# Reshaping a minibinder against chicken vitellogenin-1

The surface in question lies on the VWFD domain of chicken vitellogenin-1, where several strands and their loops meet a short helix and its flanking loops. A 77-residue minibinder covers it with its first helix.

Target sequence: STCEVSKGDFKTFDRMSFTCSFNKSCNVVVAQDCTEHPKFIITTRKVDHQSLSREVHINTSSANITICPAADSSLLVTCNKESVLSDSGVSEYEKDNIKIYKNGKTVIVEAPIHGLKNVNFDGEILKVTVASWMRGKTCGVCGNNDREKHNELLMPNHKLAHSCSAFVHSWVLLEETCS

Starting binder: GFSEEEEEEEEELRARYSRRLRYLLLQAQANFNNYIENQGFSPGAKRRLEREFERQKEAIRREMMEAFERELRELRQ

Folding the sequences together gives this model.
């Protein structure tokens, strides 16, 4: 299953679609491994309060990956704080069974051992596809991937949100870093 | 007992610190793995560093629990 996030539009792992205005520049948890031994956390945020551009953070036990827009709308990618794919002609980078490459404007991250079949970001649309064995094991704005739509606005406290704004806010990571 | 509102507030706070802890432990693991890979340590040195890293992770867990409990007390005042 694939979760898709574009600006304020969300399509969860379980195919529920909603639109939510969230004006803060906070790292929102798109999807994370919510088992006892977490293998990944994927977050996204607006670059700053006024920006329409978003950055994506992919954190695993093997690597911390950041995808940020540059002024020319190209995507700058770091892995463990080192720039990768920055030069013309460099098409891919691999570390510890994590593969990072570009296809056109889209940055693609594959981390299958960590439960991430692929994560695609083109500067506007973020798509997260988790391994089939992650069924029912994720949480975040993308939901739990259990093939049921009726529990999609489930907040971390296990209660259904009364609004999409409350739902998105409940999944903010490190609230003190919001701008 | 606590009211439903107080229980909900505690659950939200606990979830917030759980997310922080999960994030901090993943970050620490990635940094440690990168450090170990880049230094050429002997197998014995790697084992000693791994034991020290386990203690560091436990310290992170303890710090997050203490911070959670402190904030919970402030919420209950």
């Amino acid at each position: 299953s694939t979760c898709e996030v574009s600006k304020g539009d969300f399509k969860t792992f379980d195919r529920m679609s909603f639109t939510c205005s969230f004006n803060k520049s906070c790292n929102v948890v798109v999807a994370q491994d919510c088992t006892e031994h977490p293998k990944f956390i994927i977050t996204t945020r607006k670059v700053d309060h006024q920006s329409l551009s978003r950055e994506v953070h992919i954190n695993t036990s093997s690597a911390n990956i950041t995808i940020c827009p540059a002024a020319d709308s190209s995507l700058l990618v770091t892995c463990n704080k080192e720039s990768v794919l920055s030069d013309s002609g460099v098409s891919e980078y691999e570390k510890d069974n994590i593969k990072i490459y570009k296809n056109g404007k889209t940055v693609i991250v594959e981390a299958p051992i960590h439960g991430l079949k692929n994560v695609n970001f083109d500067g506007e649309i973020l798509k997260v596809t988790v391994a089939s064995w992650m069924r029912g094991k994720t949480c975040g704005v993308c939901g739990n991937n259990d093939r049921e739509k009726h529990n999609e606005l489930l907040m971390p406290n296990h209660k259904l949100a009364h609004s999409c704004s409350a739902f998105v806010h409940s999944w903010v990571l490190l609230e003190e870093t919001c701008s | 007992g606590f009211s439903e509102e107080e229980e909900e507030e505690e659950e939200e706070l606990r979830a917030r610190y759980s997310r922080r802890l999960r994030y901090l432990l993943l970050q620490a693991q990635a940094n440690f793995n990168n450090y170990i890979e880049n230094q050429g340590f002997s197998p014995g040195a790697k084992r000693r560093l791994e034991r020290e890293f386990e203690r560091q992770k436990e310290a992170i867990r303890r710090e997050m629990m203490e911070a959670f409990e402190r904030e919970l007390r402030e919420l209950r005042q």

Every structure and binding effect here, however plausible, is computed rather than measured. Each variant makes substitutions in the working design, the best binder so far.

## 1. E4I and R20E

Does a variant with E4I and R20E bind better or worse than the starting design?

Prediction: Worse, so the starting design stays.

Binder E4 has no steady contact, while R20 rests on target L174 and forms a salt bridge with E176. Reversing a charge beside this acidic loop could cause repulsion, but the variant cannot be placed reliably, and neither substitution is tested alone.

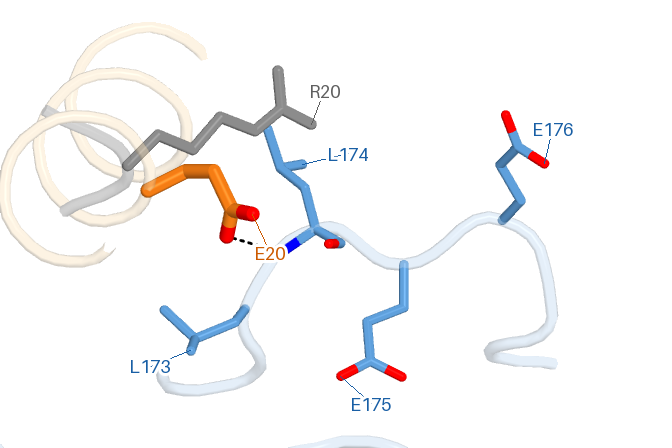
R20E near target L173, L174, E175 and E176, with the old side chain gray, the new one orange and target residues blue. Only one of the repeated predictions is pictured each time, with dashes for its possible hydrogen bonds; only those that persist from model to model count as bonds in the text.

## 2. R22M and Y23K

How would R22M and Y23K change the interaction?

Prediction: They would strengthen it, and both enter the working design.

Binder R22 touches target P38, whereas methionine also reaches Q32 and I41. At binder position 23, lysine keeps tyrosine's contacts with target N59 and L173, trades L174 for I41, and pairs with E175. Binder R16 and R20 lose their salt bridges, but Q27 and N31 gain hydrogen bonds to target N64. The two new side chains may fit the strands better, though their contributions cannot be separated.

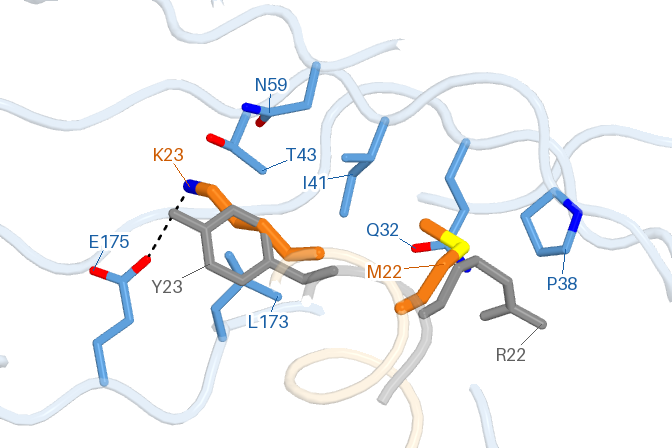
R22M and Y23K near target Q32, P38, I41, N59, L173 and E175.

## 3. E12L and R20L

If we introduce E12L and R20L, should the binder improve?

Prediction: Yes, a large improvement is expected. Both are carried forward.

Binder E12 only grazes target N157, while leucine settles against P156, N157 and S170. Binder R20, by now loosely touching target L174 and E175, gives way to a leucine lying against L173 and E175. Replacing poorly engaged charges with nonpolar packing plausibly explains the joint gain. Binder E11 also acquires a salt bridge to target K159.

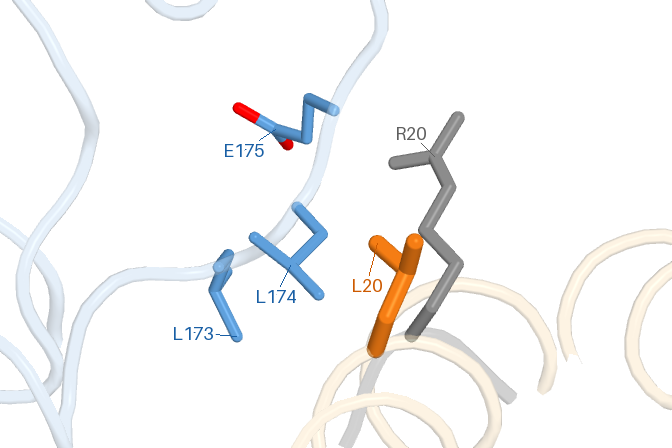
R20L beside target L173, L174 and E175.

## 4. E11F and E37Q

Would E11F with E37Q count as affinity maturation?

Prediction: No, modelled affinity erodes sharply.

Phenylalanine at binder position 11 contacts target N157 but gives up the salt bridge to K159. E37Q removes a negative charge near target D96, leaving faint contact with K95 and D96. That looks harmless, so suspicion falls on E11F, although binder K23 also loses its bridge to target E175.

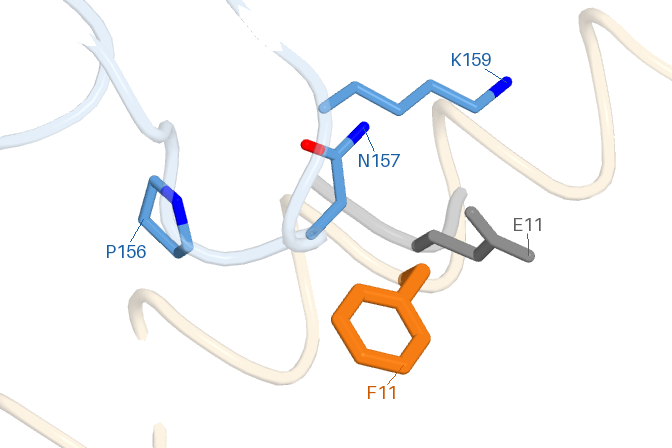
E11F beside target P156, N157 and K159.

## 5. L13R and L26A

Does a variant with L13R and L26A bind better or worse than the working design?

Prediction: Far worse; computed binding drops steeply.

Binder L13 only brushes target L174, but L26 sits against target F40, N59, T60 and S61. Alanine would probably leave that site underfilled. With no dependable model of this complex and two substitutions at once, the explanation is tentative.

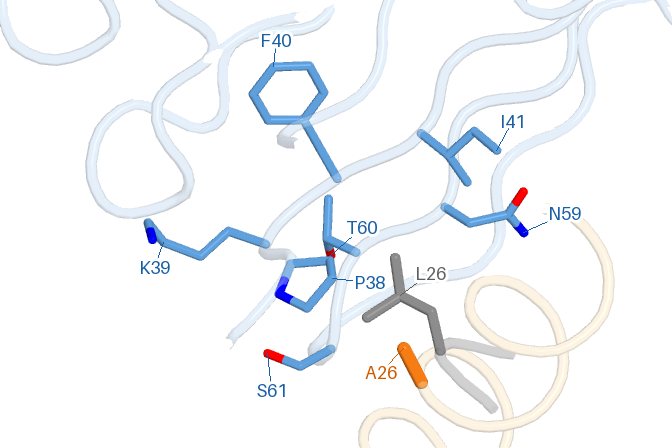
L26A laid onto the earlier design's pose, near target F40, N59, T60 and S61.

## 6. K23W

What would K23W do to the interaction?

Prediction: It would weaken it greatly.

Binder K23 lies along target I41, N59 and L173, hydrogen-bonds to T43 and pairs with E175. Tryptophan contacts target I41, L173 and L174 and hydrogen-bonds to N59, but loses the T43 and E175 interactions. The site appears to prefer a slender chain with a charged tip to an aromatic ring, consistent with the earlier replacement of tyrosine.

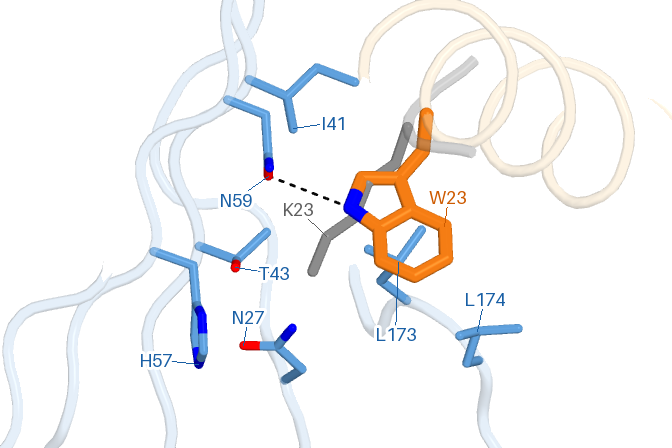
K23W among target I41, T43, N59, L173 and L174.

## 7. R16Q

Should we expect R16Q to improve the binder?

Prediction: Yes, improvement is expected, and Q16 joins the working design.

Binder R16 touches target S170 and L174 and hydrogen-bonds to the backbone of H169. Glutamine keeps all of this and adds a hydrogen bond to the backbone of S170. Its shorter, neutral amide seems better matched to this helix. Binder A15 also gains contact with target N157.

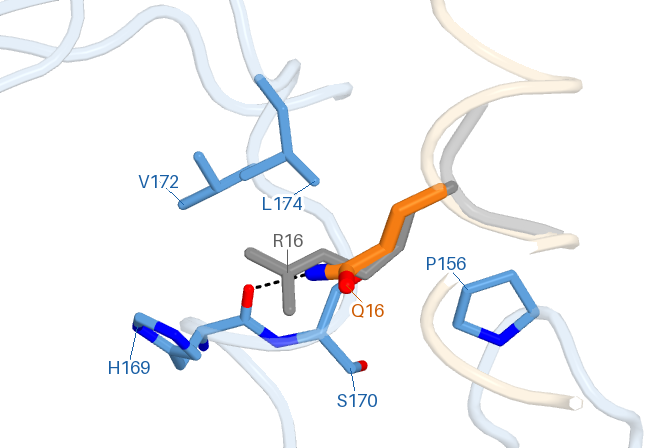
R16Q beside target H169, S170 and L174.

## 8. E8Q

Is E8Q an affinity-maturing substitution?

Prediction: No, expected affinity stays about flat, and E8 remains.

Binder E8 forms a salt bridge with target K159, whereas glutamine merely skims N157. That bridge appears dispensable, perhaps because binder E11 also pairs with the same lysine.

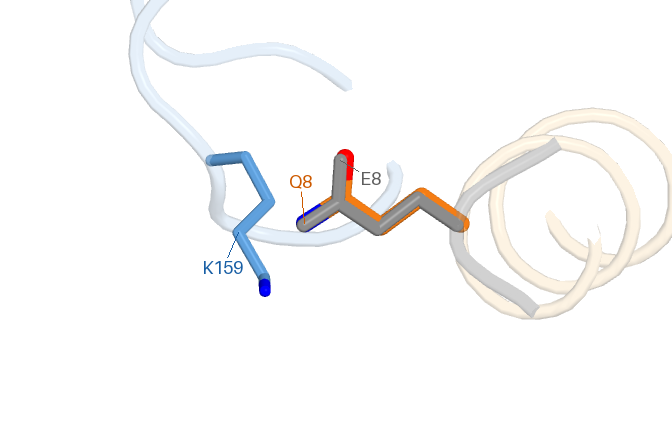
E8Q beside target K159.

## 9. E11Y and M22V

Is binding better or worse with E11Y and M22V?

Prediction: Much worse.

Tyrosine at binder position 11 leaves target K159 for H169 and S170. Valine at binder position 22 meets target I41, where methionine lightly touches Q32 and P38. The binder shifts, and its E8 also loses target K159. Both variants that make position 11 aromatic fare badly, suggesting the acid matters, though neither isolates it.

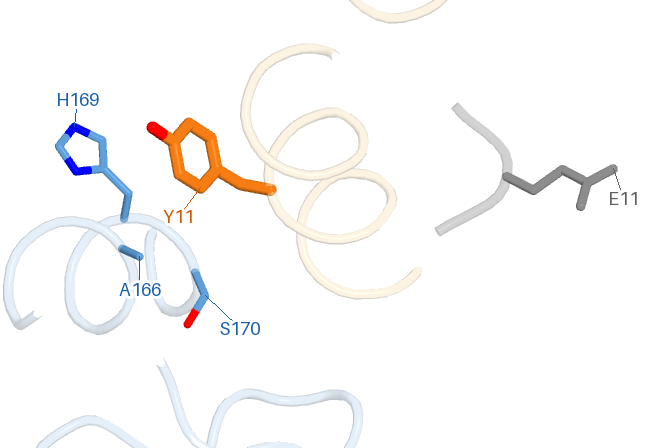
E11Y near target A166, H169 and S170, with the old binder laid onto the new pose.

## 10. Q29E

How would Q29E alter the interaction?

Prediction: It would likely make little difference, so Q29 stays.

Binder Q29 hardly reaches target S61, and glutamate lies more closely against it. The new charge finds no salt-bridge partner, which may be why the closer contact brings no clear benefit.

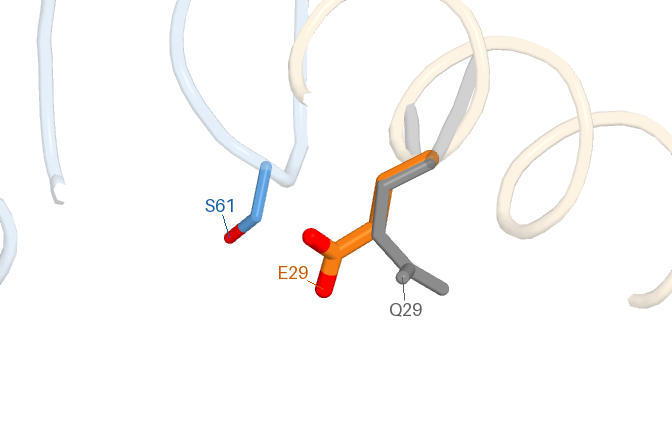
Q29E beside target S61.

## 11. E8D and E63R

If we introduce E8D and E63R, should we expect a gain?

Prediction: No, expect no meaningful change. Neither is kept.

Aspartate at binder position 8 preserves the salt bridge to target K159 despite its shorter reach. Position 63, on the binder's second helix, has no lasting target contact as either residue. A largely unchanged interface fits the result.

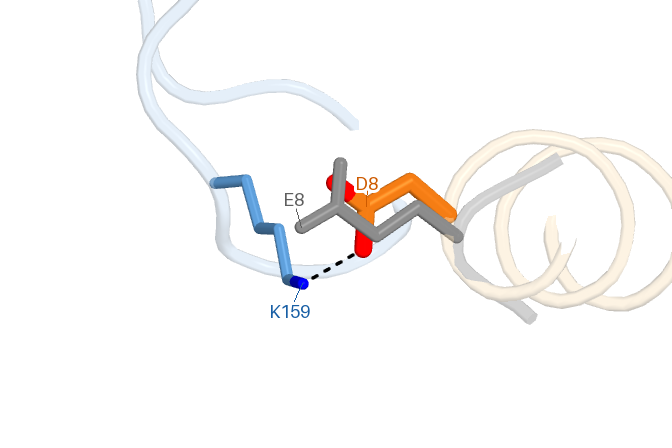
E8D beside target K159.

## 12. L26H

Would L26H mature the binder's affinity?

Prediction: No, computed affinity falls by a wide margin.

Of the binder leucine's partners, target F40, N59, T60 and S61, histidine retains only T60. It instead meets target P38, K39 and I41, hydrogen-bonding to the P38 backbone. The new bond apparently cannot repay the loss of leucine's nonpolar fit.

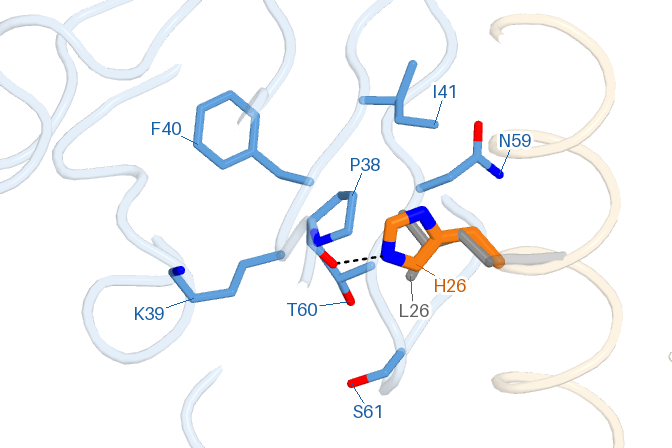
L26H among target P38, K39, F40, I41 and T60.

## 13. L26F and N33D

Does the variant carrying L26F and N33D bind better or worse?

Prediction: Far worse.

Phenylalanine keeps the partners of binder L26 and adds target P38, K39 and I41. Meanwhile, aspartate loses binder N33's hydrogen bond to the target S61 backbone, and binder A30 and N34 lose contacts with the same loop. The ring may be too bulky, the aspartate may loosen the hold on the loop, or both. Touching more residues does not ensure a better fit.

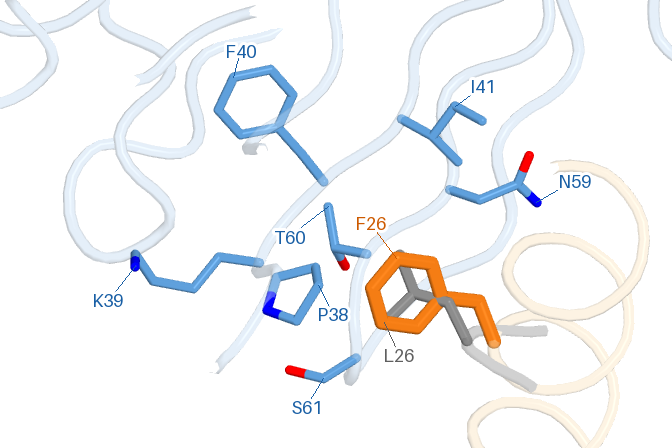
L26F among target P38, K39, F40, I41, N59, T60 and S61.

## 14. A15R and N33D

How would A15R and N33D affect the interaction?

Prediction: They would weaken it.

Binder A15 nestles against target P156 and N157, while arginine keeps only P156. Aspartate at binder position 33 again forfeits the hydrogen bond to target S61. Its presence in two losing variants suggests that asparagine's hydrogen-bond donor is useful, but arginine's bulk could also contribute.

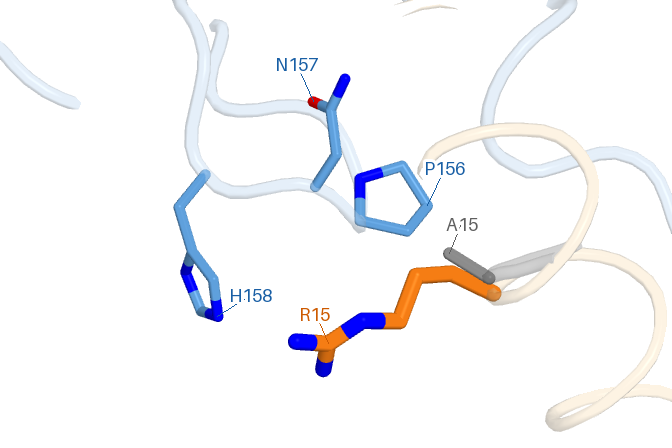
A15R beside target P156, N157 and H158.

## 15. L20A and L26V

Should the binder improve with L20A and L26V?

Prediction: No, expect a decline.

Binder L20 rests on target L173 and E175, which alanine scarcely reaches. Valine at binder position 26 keeps target N59 and T60 and gains I41, but loses F40 and S61. Both side chains shrink, so poorer packing is a likely cause, at either site or both.

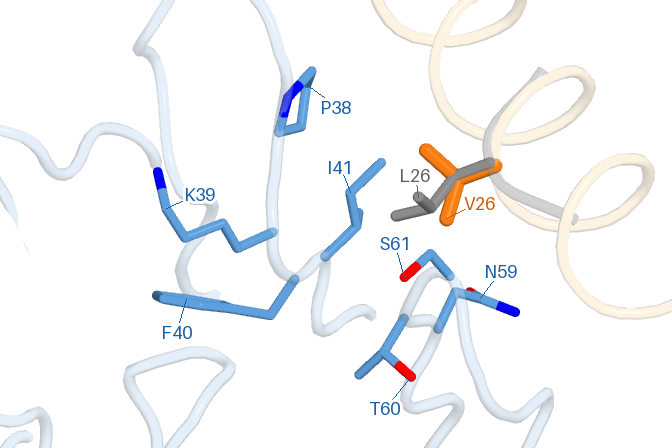
L26V among target F40, I41, N59, T60 and S61.

## What does this target want from a binder?

The best design is variant 7, carrying E12L, R16Q, R20L, R22M and Y23K. It is predicted to bind far better than the start, with a confidently modelled interface.

Final binder: GFSEEEEEEEELLRAQYSRLLMKLLLQAQANFNNYIENQGFSPGAKRRLEREFERQKEAIRREMMEAFERELRELRQ

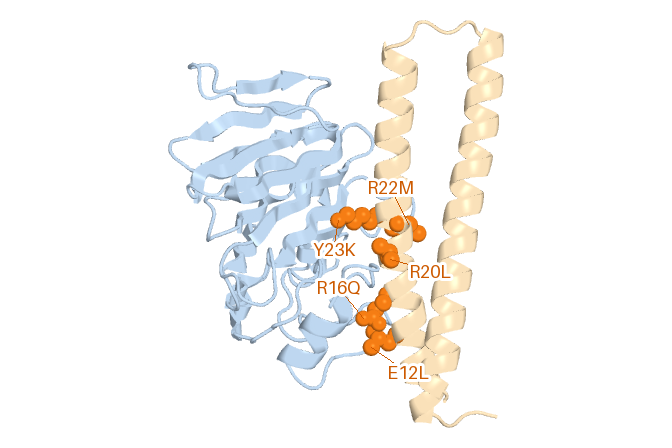
The final complex, with the target pale blue, the binder pale orange and side chains that differ from the start as orange spheres.

The predictions favor leucine at binder position 26, against target F40 and N59 to S61. Every variant replacing it does worse, although only histidine is tested alone. They also favor leucines at binder positions 12 and 20, against target P156 and L173 respectively, which are introduced as a pair. Support for binder M22 is likewise shared with K23.

Among polar residues, single substitutions support lysine at binder position 23, reaching across target I41 to T43, and glutamine at 16, bonding to the backbone of target H169 and S170. Paired substitutions more tentatively favor an acid at binder position 11 for target K159, a small residue at 15, and asparagine at 33 for the target S61 backbone.

Binder positions 8, 29 and 63 tolerate the substitutions tried. The predictions argue against aromatic rings at binder positions 11, 23 and 26, shortened side chains at 20 and 26, and acids at 20 and 33.